Designing a nanobody against a bacterial four-helix bundle

An aspartate, flanked in sequence by a lysine and a leucine, lies near the amino terminus of the target, a bacterial four-helix bundle protein. The binder is a nanobody, a single antibody domain with three variable loops, CDR1, CDR2 and CDR3. Every structure and every effect on binding described here comes from computation, not experiment.

Target sequence: MDFTKTKGFKDLIVWQKGYQLVLEIYKVTKSFPQEESYGLSQQMRRSAVSIPSNIAEGYGRRGNKEYRQFLSIAYGPRCELETQYYLSIDLGFSKSNEVLRSLMREVRAMLYRLINPTNS

Starting nanobody: QVQLVESGGGLVQAGGSLRLSCAASGRTSGINAMGWFRQAPGKEREFVAVVFAIGGNTDYAHSVKGRFTISRDNAKNTVYLQMNSLKPEDTAVYYCAVNLGAGRISDPDYWGQGTQVTVSS

Predicted complex (target, then binder):
Amino acid sequence: MDFTKTKGFKDLIVWQKGYQLVLEIYKVTKSFPQEESYGLSQQMRRSAVSIPSNIAEGYGRRGNKEYRQFLSIAYGPRCELETQYYLSIDLGFSKSNEVLRSLMREVRAMLYRLINPTNS
Amino acid sequence: QVQLVESGGGLVQAGGSLRLSCAASGRTSGINAMGWFRQAPGKEREFVAVVFAIGGNTDYAHSVKGRFTISRDNAKNTVYLQMNSLKPEDTAVYYCAVNLGAGRISDPDYWGQGTQVTVSS
Repeated sequence: MDFTKTKGFKDLIVWQKGYQLVLEIYKVTKSFPQEESYGLSQQMRRSAVSIPSNIAEGYGRRGNKEYRQFLSIAYGPRCELETQYYLSIDLGFSKSNEVLRSLMREVRAMLYRLINPTNS
Repeated sequence: QVQLVESGGGLVQAGGSLRLSCAASGRTSGINAMGWFRQAPGKEREFVAVVFAIGGNTDYAHSVKGRFTISRDNAKNTVYLQMNSLKPEDTAVYYCAVNLGAGRISDPDYWGQGTQVTVSS
């Protein structure tokens, strides 16, 4: 991919991190009990997918206000996913995963910064 | 706040290999991505490769995919570009670049000074 000539949403670091987070959630939820295929496993996957999806949707909108609104919409599923992940650990479905925890923290920090840009 | 020092450039025969290094110093704890760009004489600077700090995901320009490999040593805050099967069209100044925060891969926050790579036939 030629990022210097491509102006699509894949150029956004927050999208790349969100996409990577989805891949990690799918790996983690593969090991969940089969009973959770339509329970916590499905819920976590849906929450994870919503993050890069809303970032991409905001990128396609005209104007910075609409962009930030979709970034805000992505923030909710990111928080929901974090809660679901902690629950999965406490229920014994998964173990603490440093990569996944770091990705969730990074996505939160990036979304927050992009939603609330600093004025000089 | 971040200083980038490239090394490993030089003259190499077509078909040969070269390994570039880029050491980051200063306020490096916030580096989200490290990458390489290149600029050939008379051409625009172009993306070559990127590696992300967490998870280690990588991506490459189409022209170098399969020949170049980017990797990162987190302990040393150093990124490497292994360039194999080099061609004369790979001749360029290669720049190291980093992104500290949210933004675009195509618009890095800091750039190195560059290192010359020359591939002769």

Residues are numbered sequentially along each chain, not by an antibody convention. Each step changes the reference, the best design so far, and changes are carried forward only if they improve on it. The first reference is the starting nanobody, which has no reliably predicted position on the target.

1. Grafting R104K onto the reference loosens its predicted grip on the target. This CDR3 change keeps the positive charge but trades a flat guanidinium group for an amine with fewer hydrogen-bond donors. Neither design docks reliably, so contacts cannot explain the difference.

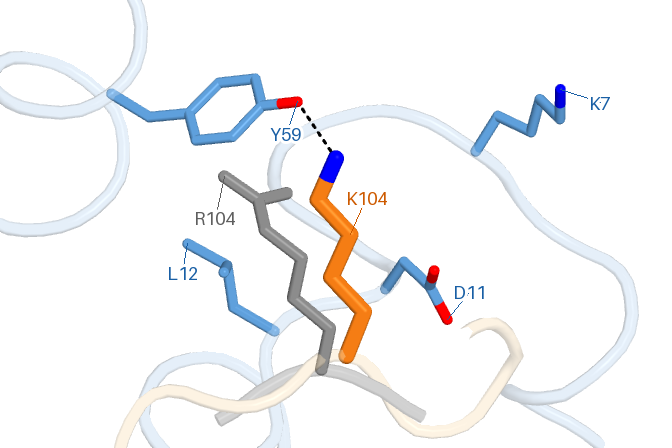
R104K near target Lys7, Asp11, Leu12 and Tyr59, with the old side chain gray, the new one orange and target residues blue. These views use one predicted model apiece and draw its polar contacts as dashes; only those that persist from model to model count as bonds in the text.

2. Carrying R104Y+I105V, the binder is predicted to bind less well than the reference. CDR3 exchanges a charge for an aromatic ring, and the neighboring hydrophobic side chain shortens. The placement remains uncertain, and the two effects cannot be separated.

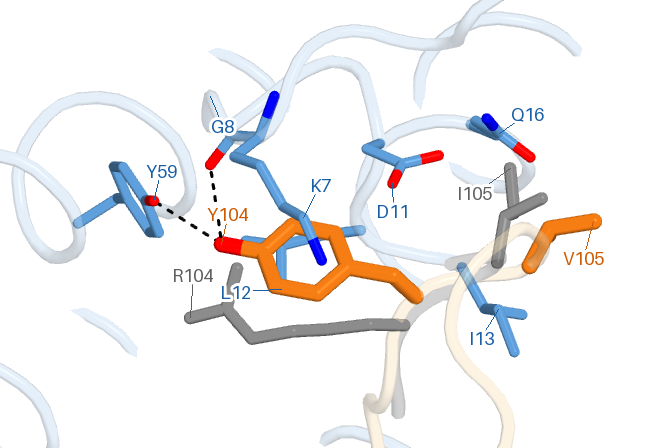
R104Y+I105V near target Asp11, Leu12, Ile13 and Tyr59.

3. In the model, D59N+G101D+G103L makes the nanobody bind worse. CDR2 loses a negative charge, while two CDR3 glycines acquire side chains. Replacing glycine restricts the shapes a loop can take, but no dependable complex shows whether that matters here.

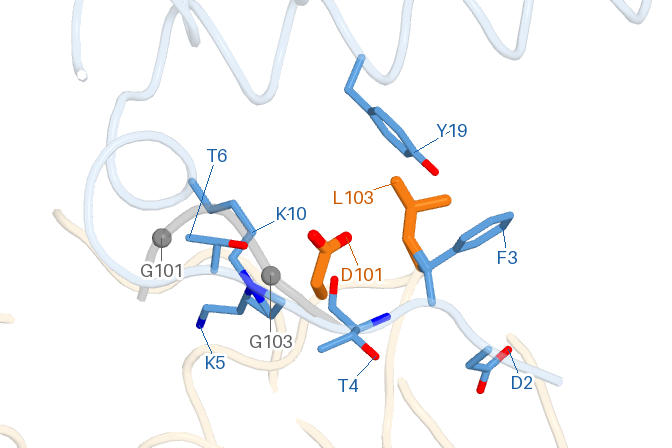
G103L and G101D near target Asp2, Phe3, Thr4 and Lys10, with the old binder laid onto the new pose.

4. The binder bearing N32G+R104T is expected to stick to the target less well than the reference. CDR1 loses an amide, and a long, charged CDR3 side chain becomes short and neutral. The model still finds no convincing fit.

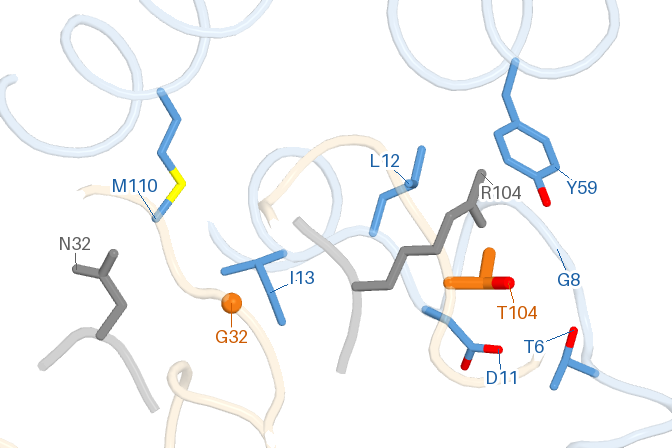
N32G+R104T near target Asp11, Leu12, Ile13 and Met110.

5. Adding A102V+I105L+S106A to the reference weakens its computed hold. Together these changes make CDR3 more hydrophobic and remove a hydroxyl group. Greater hydrophobicity in this form does not settle the nanobody onto a site.

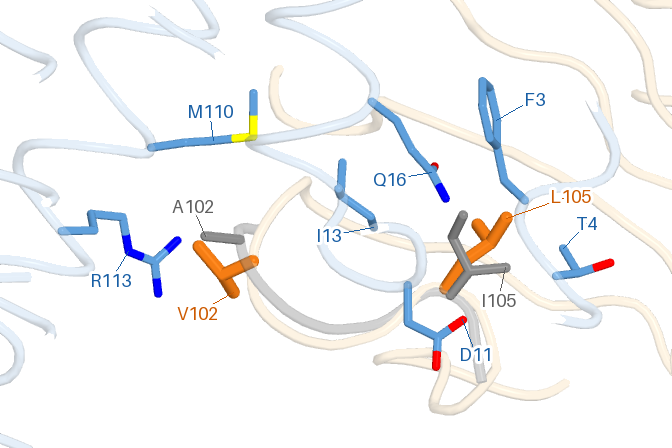
I105L and A102V near target Phe3, Asp11, Ile13 and Met110.

6. With I54S+G101T, predicted binding is impaired relative to the reference. Small hydroxyl-bearing residues replace a hydrophobic side chain in CDR2 and a glycine in CDR3. The docking is again too doubtful to supply a reason.

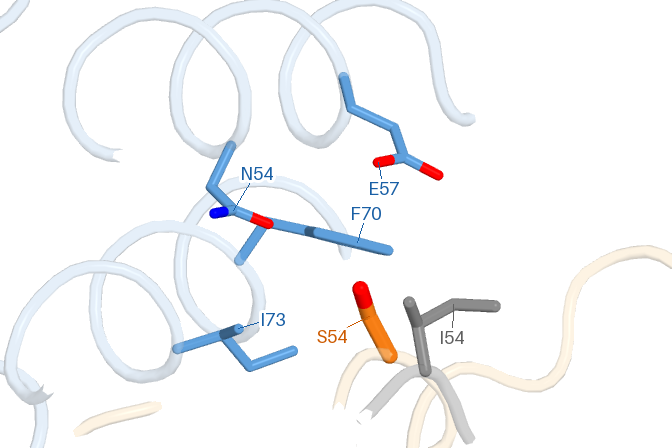
I54S near target Asn54, Glu57, Phe70 and Ile73, with the old binder laid onto the new pose.

7. The combination N32L+D59A+I105Y makes the nanobody a poorer binder in the calculation. It replaces polar groups in CDR1 and CDR2 with hydrocarbon and puts a ring into CDR3. No trustworthy interface emerges.

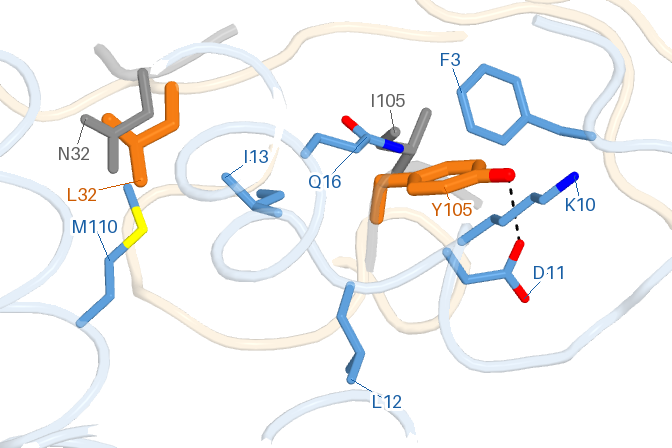
I105Y and N32L near target Phe3, Asp11, Gln16 and Met110.

8. The binder bearing N32V+I54Y+S106K is predicted to adhere less well than the reference. CDR1 gains a branched hydrophobic residue, CDR2 a ring and CDR3 a positive charge. Its position is unresolved, and the starting nanobody remains the reference.

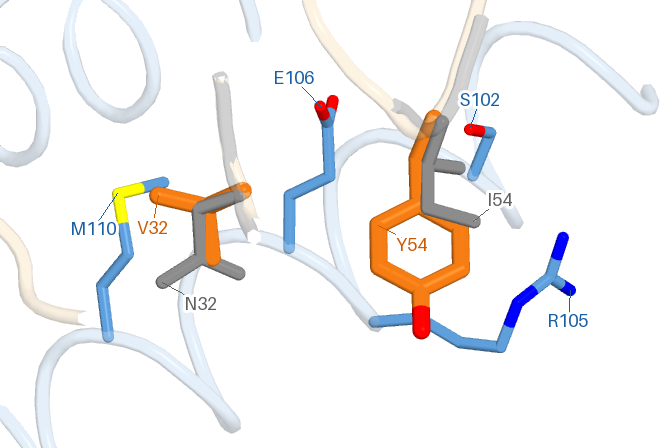
I54Y and N32V near target Ser102, Arg105, Glu106 and Met110, with the old binder laid onto the new pose.

9. Grafting D59M onto the reference improves its predicted grip, and the change is kept. A well-defined complex now appears, in which binder Met59, in CDR2, rests against target Met1, Phe3 and Gln16. A flexible, uncharged side chain plausibly suits this largely nonpolar patch, where burying aspartate would mean stripping water from a charge. Asparagine and alanine also removed that charge in steps 3 and 7, but their accompanying changes prevent a clean comparison.

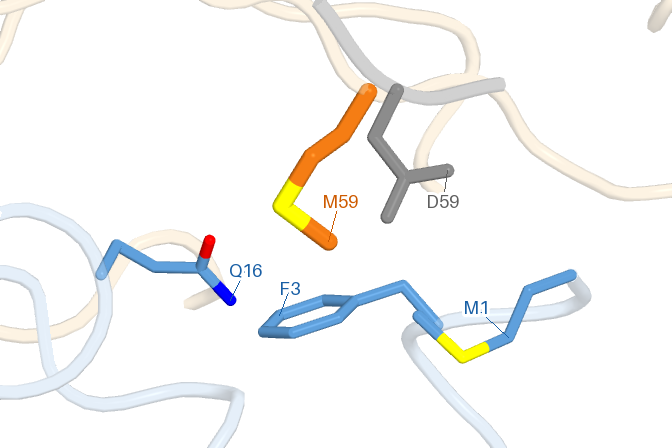
D59M with target Met1, Phe3 and Gln16.

10. Carrying G101D, the binder is greatly impaired in predicted binding, and the change is dropped. In the reference, CDR3 Gly101 only grazes target Ile13, Met110 and Arg113. An aspartate might be expected to pair with that arginine, yet the variant has no reliable placement. Perhaps the loop, in this sequence context, cannot accommodate the side chain.

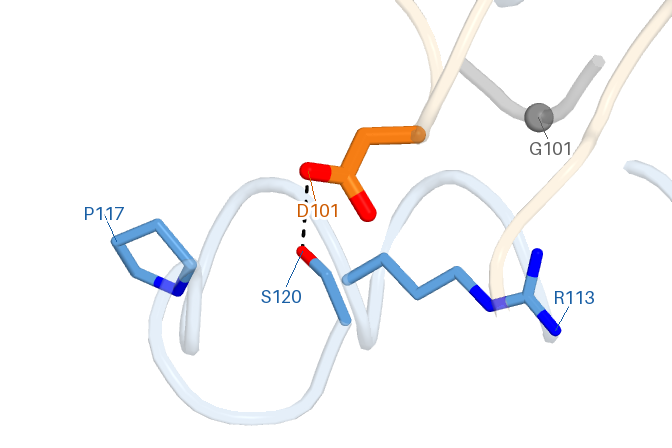
G101D near target Arg113, Pro117 and Ser120.

11. By the computed estimate, A102G makes the nanobody bind far worse, so it is discarded. CDR3 Ala102 lies against target Met110 and Leu114, whereas the glycine variant no longer docks convincingly. Removing the methyl group takes away hydrophobic contact and frees the backbone, and either may be costly in this background.

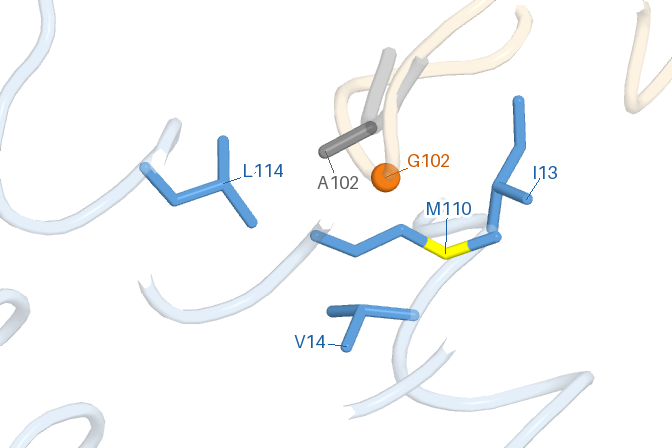
A102G near target Ile13, Val14, Met110 and Leu114.

12. The binder bearing G55V+R104Y is predicted to stick far better than the reference, and replaces it. In CDR2, Gly55 only brushed target Gln20 and Val99, whereas Val55 nestles against Gln20 and Leu103. Nearby, the backbone of binder Ala53 gains a hydrogen bond to target Lys17, although binder Ile54 loses contact with target Glu106. In CDR3, Tyr104 lies against target Asp11 and Leu12 as arginine did, but gives up the salt bridge to Asp11. The added packing makes valine an attractive explanation, though neither change is tested alone.

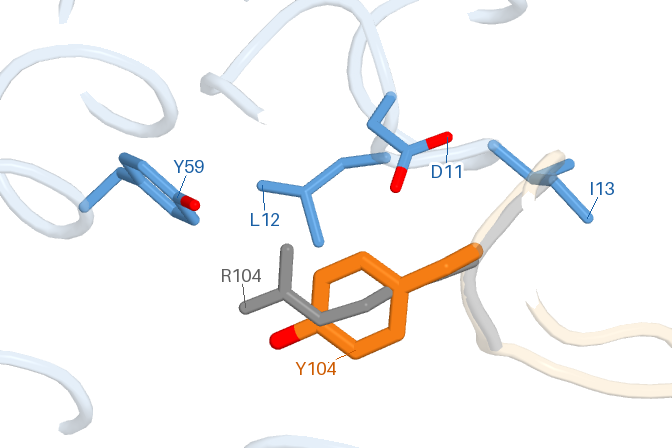
R104Y with target Asp11, Leu12, Ile13 and Tyr59.

13. Introducing V55I+G103D+I105T greatly loosens the modelled grip, and the reference stands. The variant has no dependable pose. In the reference, binder Val55 meets target Gln20 and Leu103, while binder Gly103 and Ile105 make backbone-to-backbone hydrogen bonds with target Ile13 and Asp11, respectively. Ile105 also presses against Asp11 and Gln16. Aspartate could distort this close backbone pairing, threonine offers less nonpolar surface, and isoleucine might crowd position 55. Their contributions cannot be separated.

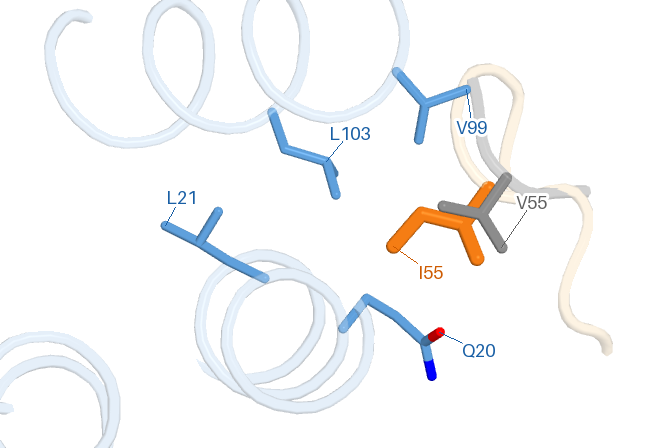
V55I near target Gln20, Leu21, Val99 and Leu103, with the variant laid onto the earlier design's pose.

14. With N32H+G103L+S106N, the binder falls far below the reference in predicted binding and is set aside. Before the change, CDR1 Asn32 touches target Met110, and in CDR3 Gly103 pairs with the backbone of target Ile13 while Ser106 hydrogen-bonds to target Asp11. Afterward, no placement is credible. All three replacements are larger, so crowding is a reasonable guess, but no single one can be blamed.

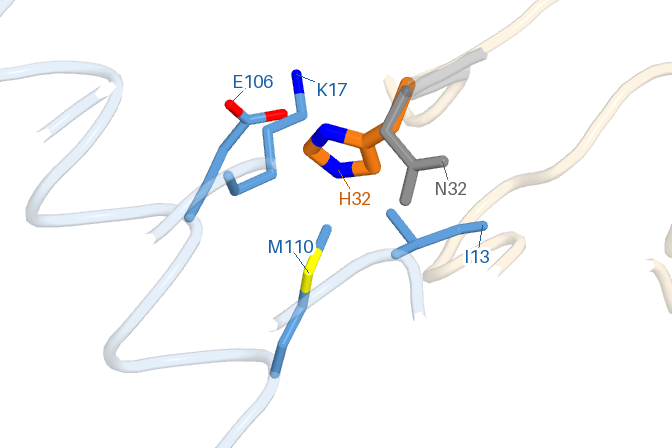
N32H near target Ile13, Lys17, Glu106 and Met110, with the variant laid onto the earlier design's pose.

15. In the model, S106D makes the nanobody bind far worse, and serine is retained. CDR3 Ser106 hydrogen-bonds to target Asp11 through both side chain and backbone. Asp106 instead touches target Phe3 and forms a salt bridge with Lys7, and the neighboring binder Ile105 loses a backbone hydrogen bond to Asp11. New contacts appear elsewhere, joining binder Asn32, Met59 and Tyr60 to target Lys17, Met1 and Phe3, respectively, but they do not compensate. The likely lesson is that a carboxylate, which cannot donate a hydrogen bond and repels Asp11, disrupts a network worth more than the new salt bridge.

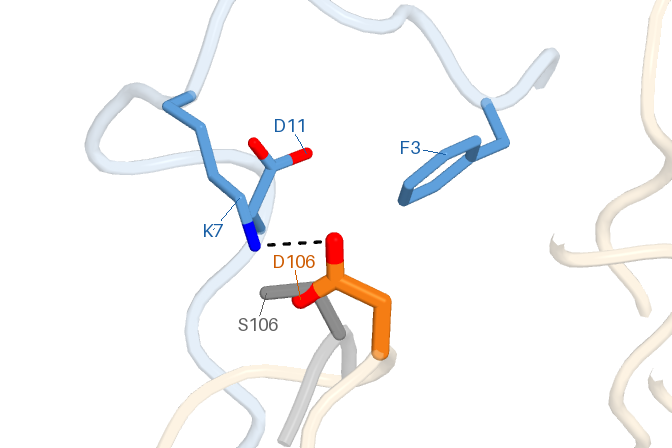
S106D with target Phe3, Lys7 and Asp11.

16. The binder bearing G101D+A102G+Y104R is predicted to stick better than the reference, and all three CDR3 changes are kept. Where Gly101 made only glancing contacts, Asp101 forms a salt bridge with target Arg113. Gly102 gives up alanine's packing against target Met110, Arg113 and Leu114, and merely skims Ile13 and Met110. Arg104 keeps tyrosine's contacts with target Asp11 and Leu12, restores the salt bridge to Asp11, and hydrogen-bonds to target Tyr59 and the backbone of Lys7. Binder Asn32 also gains a hydrogen bond to target Glu106.

G101D and A102G each did badly alone in steps 10 and 11. Glycine may give the loop freedom to place the adjacent aspartate, or Val55, absent then, may steady the complex. These results do not distinguish the two explanations.

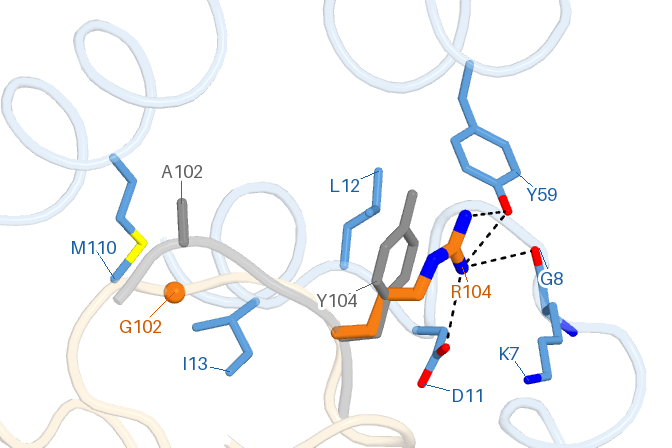
Y104R and A102G with target Lys7, Asp11, Leu12, Tyr59 and Met110.

The design from step 16 is the best overall. It differs from the start by G55V+D59M+G101D+A102G, has a confidently modelled interface, and is predicted to bind far better.

Final nanobody: QVQLVESGGGLVQAGGSLRLSCAASGRTSGINAMGWFRQAPGKEREFVAVVFAIVGNTMYAHSVKGRFTISRDNAKNTVYLQMNSLKPEDTAVYYCAVNLDGGRISDPDYWGQGTQVTVSS

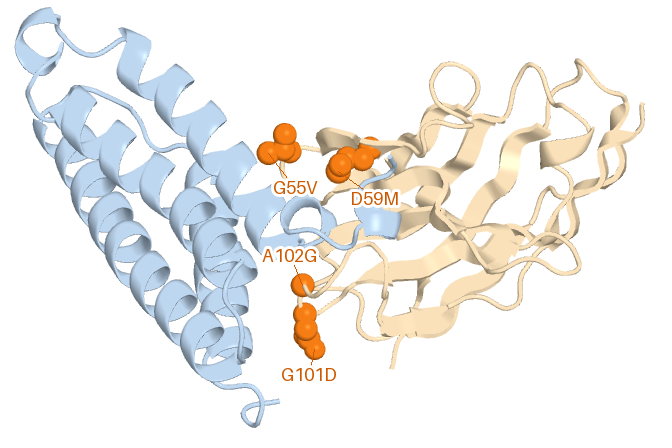
The final complex, with the target pale blue, the binder pale orange and side chains that differ from the start shown as orange spheres.

The predictions favor a binder that surrounds target Asp11 with hydrogen-bond donors and pairs with the adjacent backbone. CDR3 does this with glycine at 103, hydrophobic isoleucine at 105 and a small hydroxyl-bearing serine at 106. Arginine at 104 adds a complementary charge, although tyrosine is also compatible with a good predicted interface.

On either side, the models favor nonpolar packing. Binder Met59 and framework Phe47 cover target Phe3, binder Phe52 lies against target Ile13, Gln16 and Lys17, and binder Ile54 and Val55 meet target Leu103. Binder Asn32 and Asp101 supply polar partners for target Glu106 and Arg113, with Asp101 favored only in the design that also has Val55 and Gly102.

The predictions argue against aspartate at binder positions 59 and 106, and against introducing G101D or A102G alone. Larger residues at 103 also deserve caution, though they appear only alongside other changes. A new salt bridge is not favored when it costs the hydrogen bonds to target Asp11.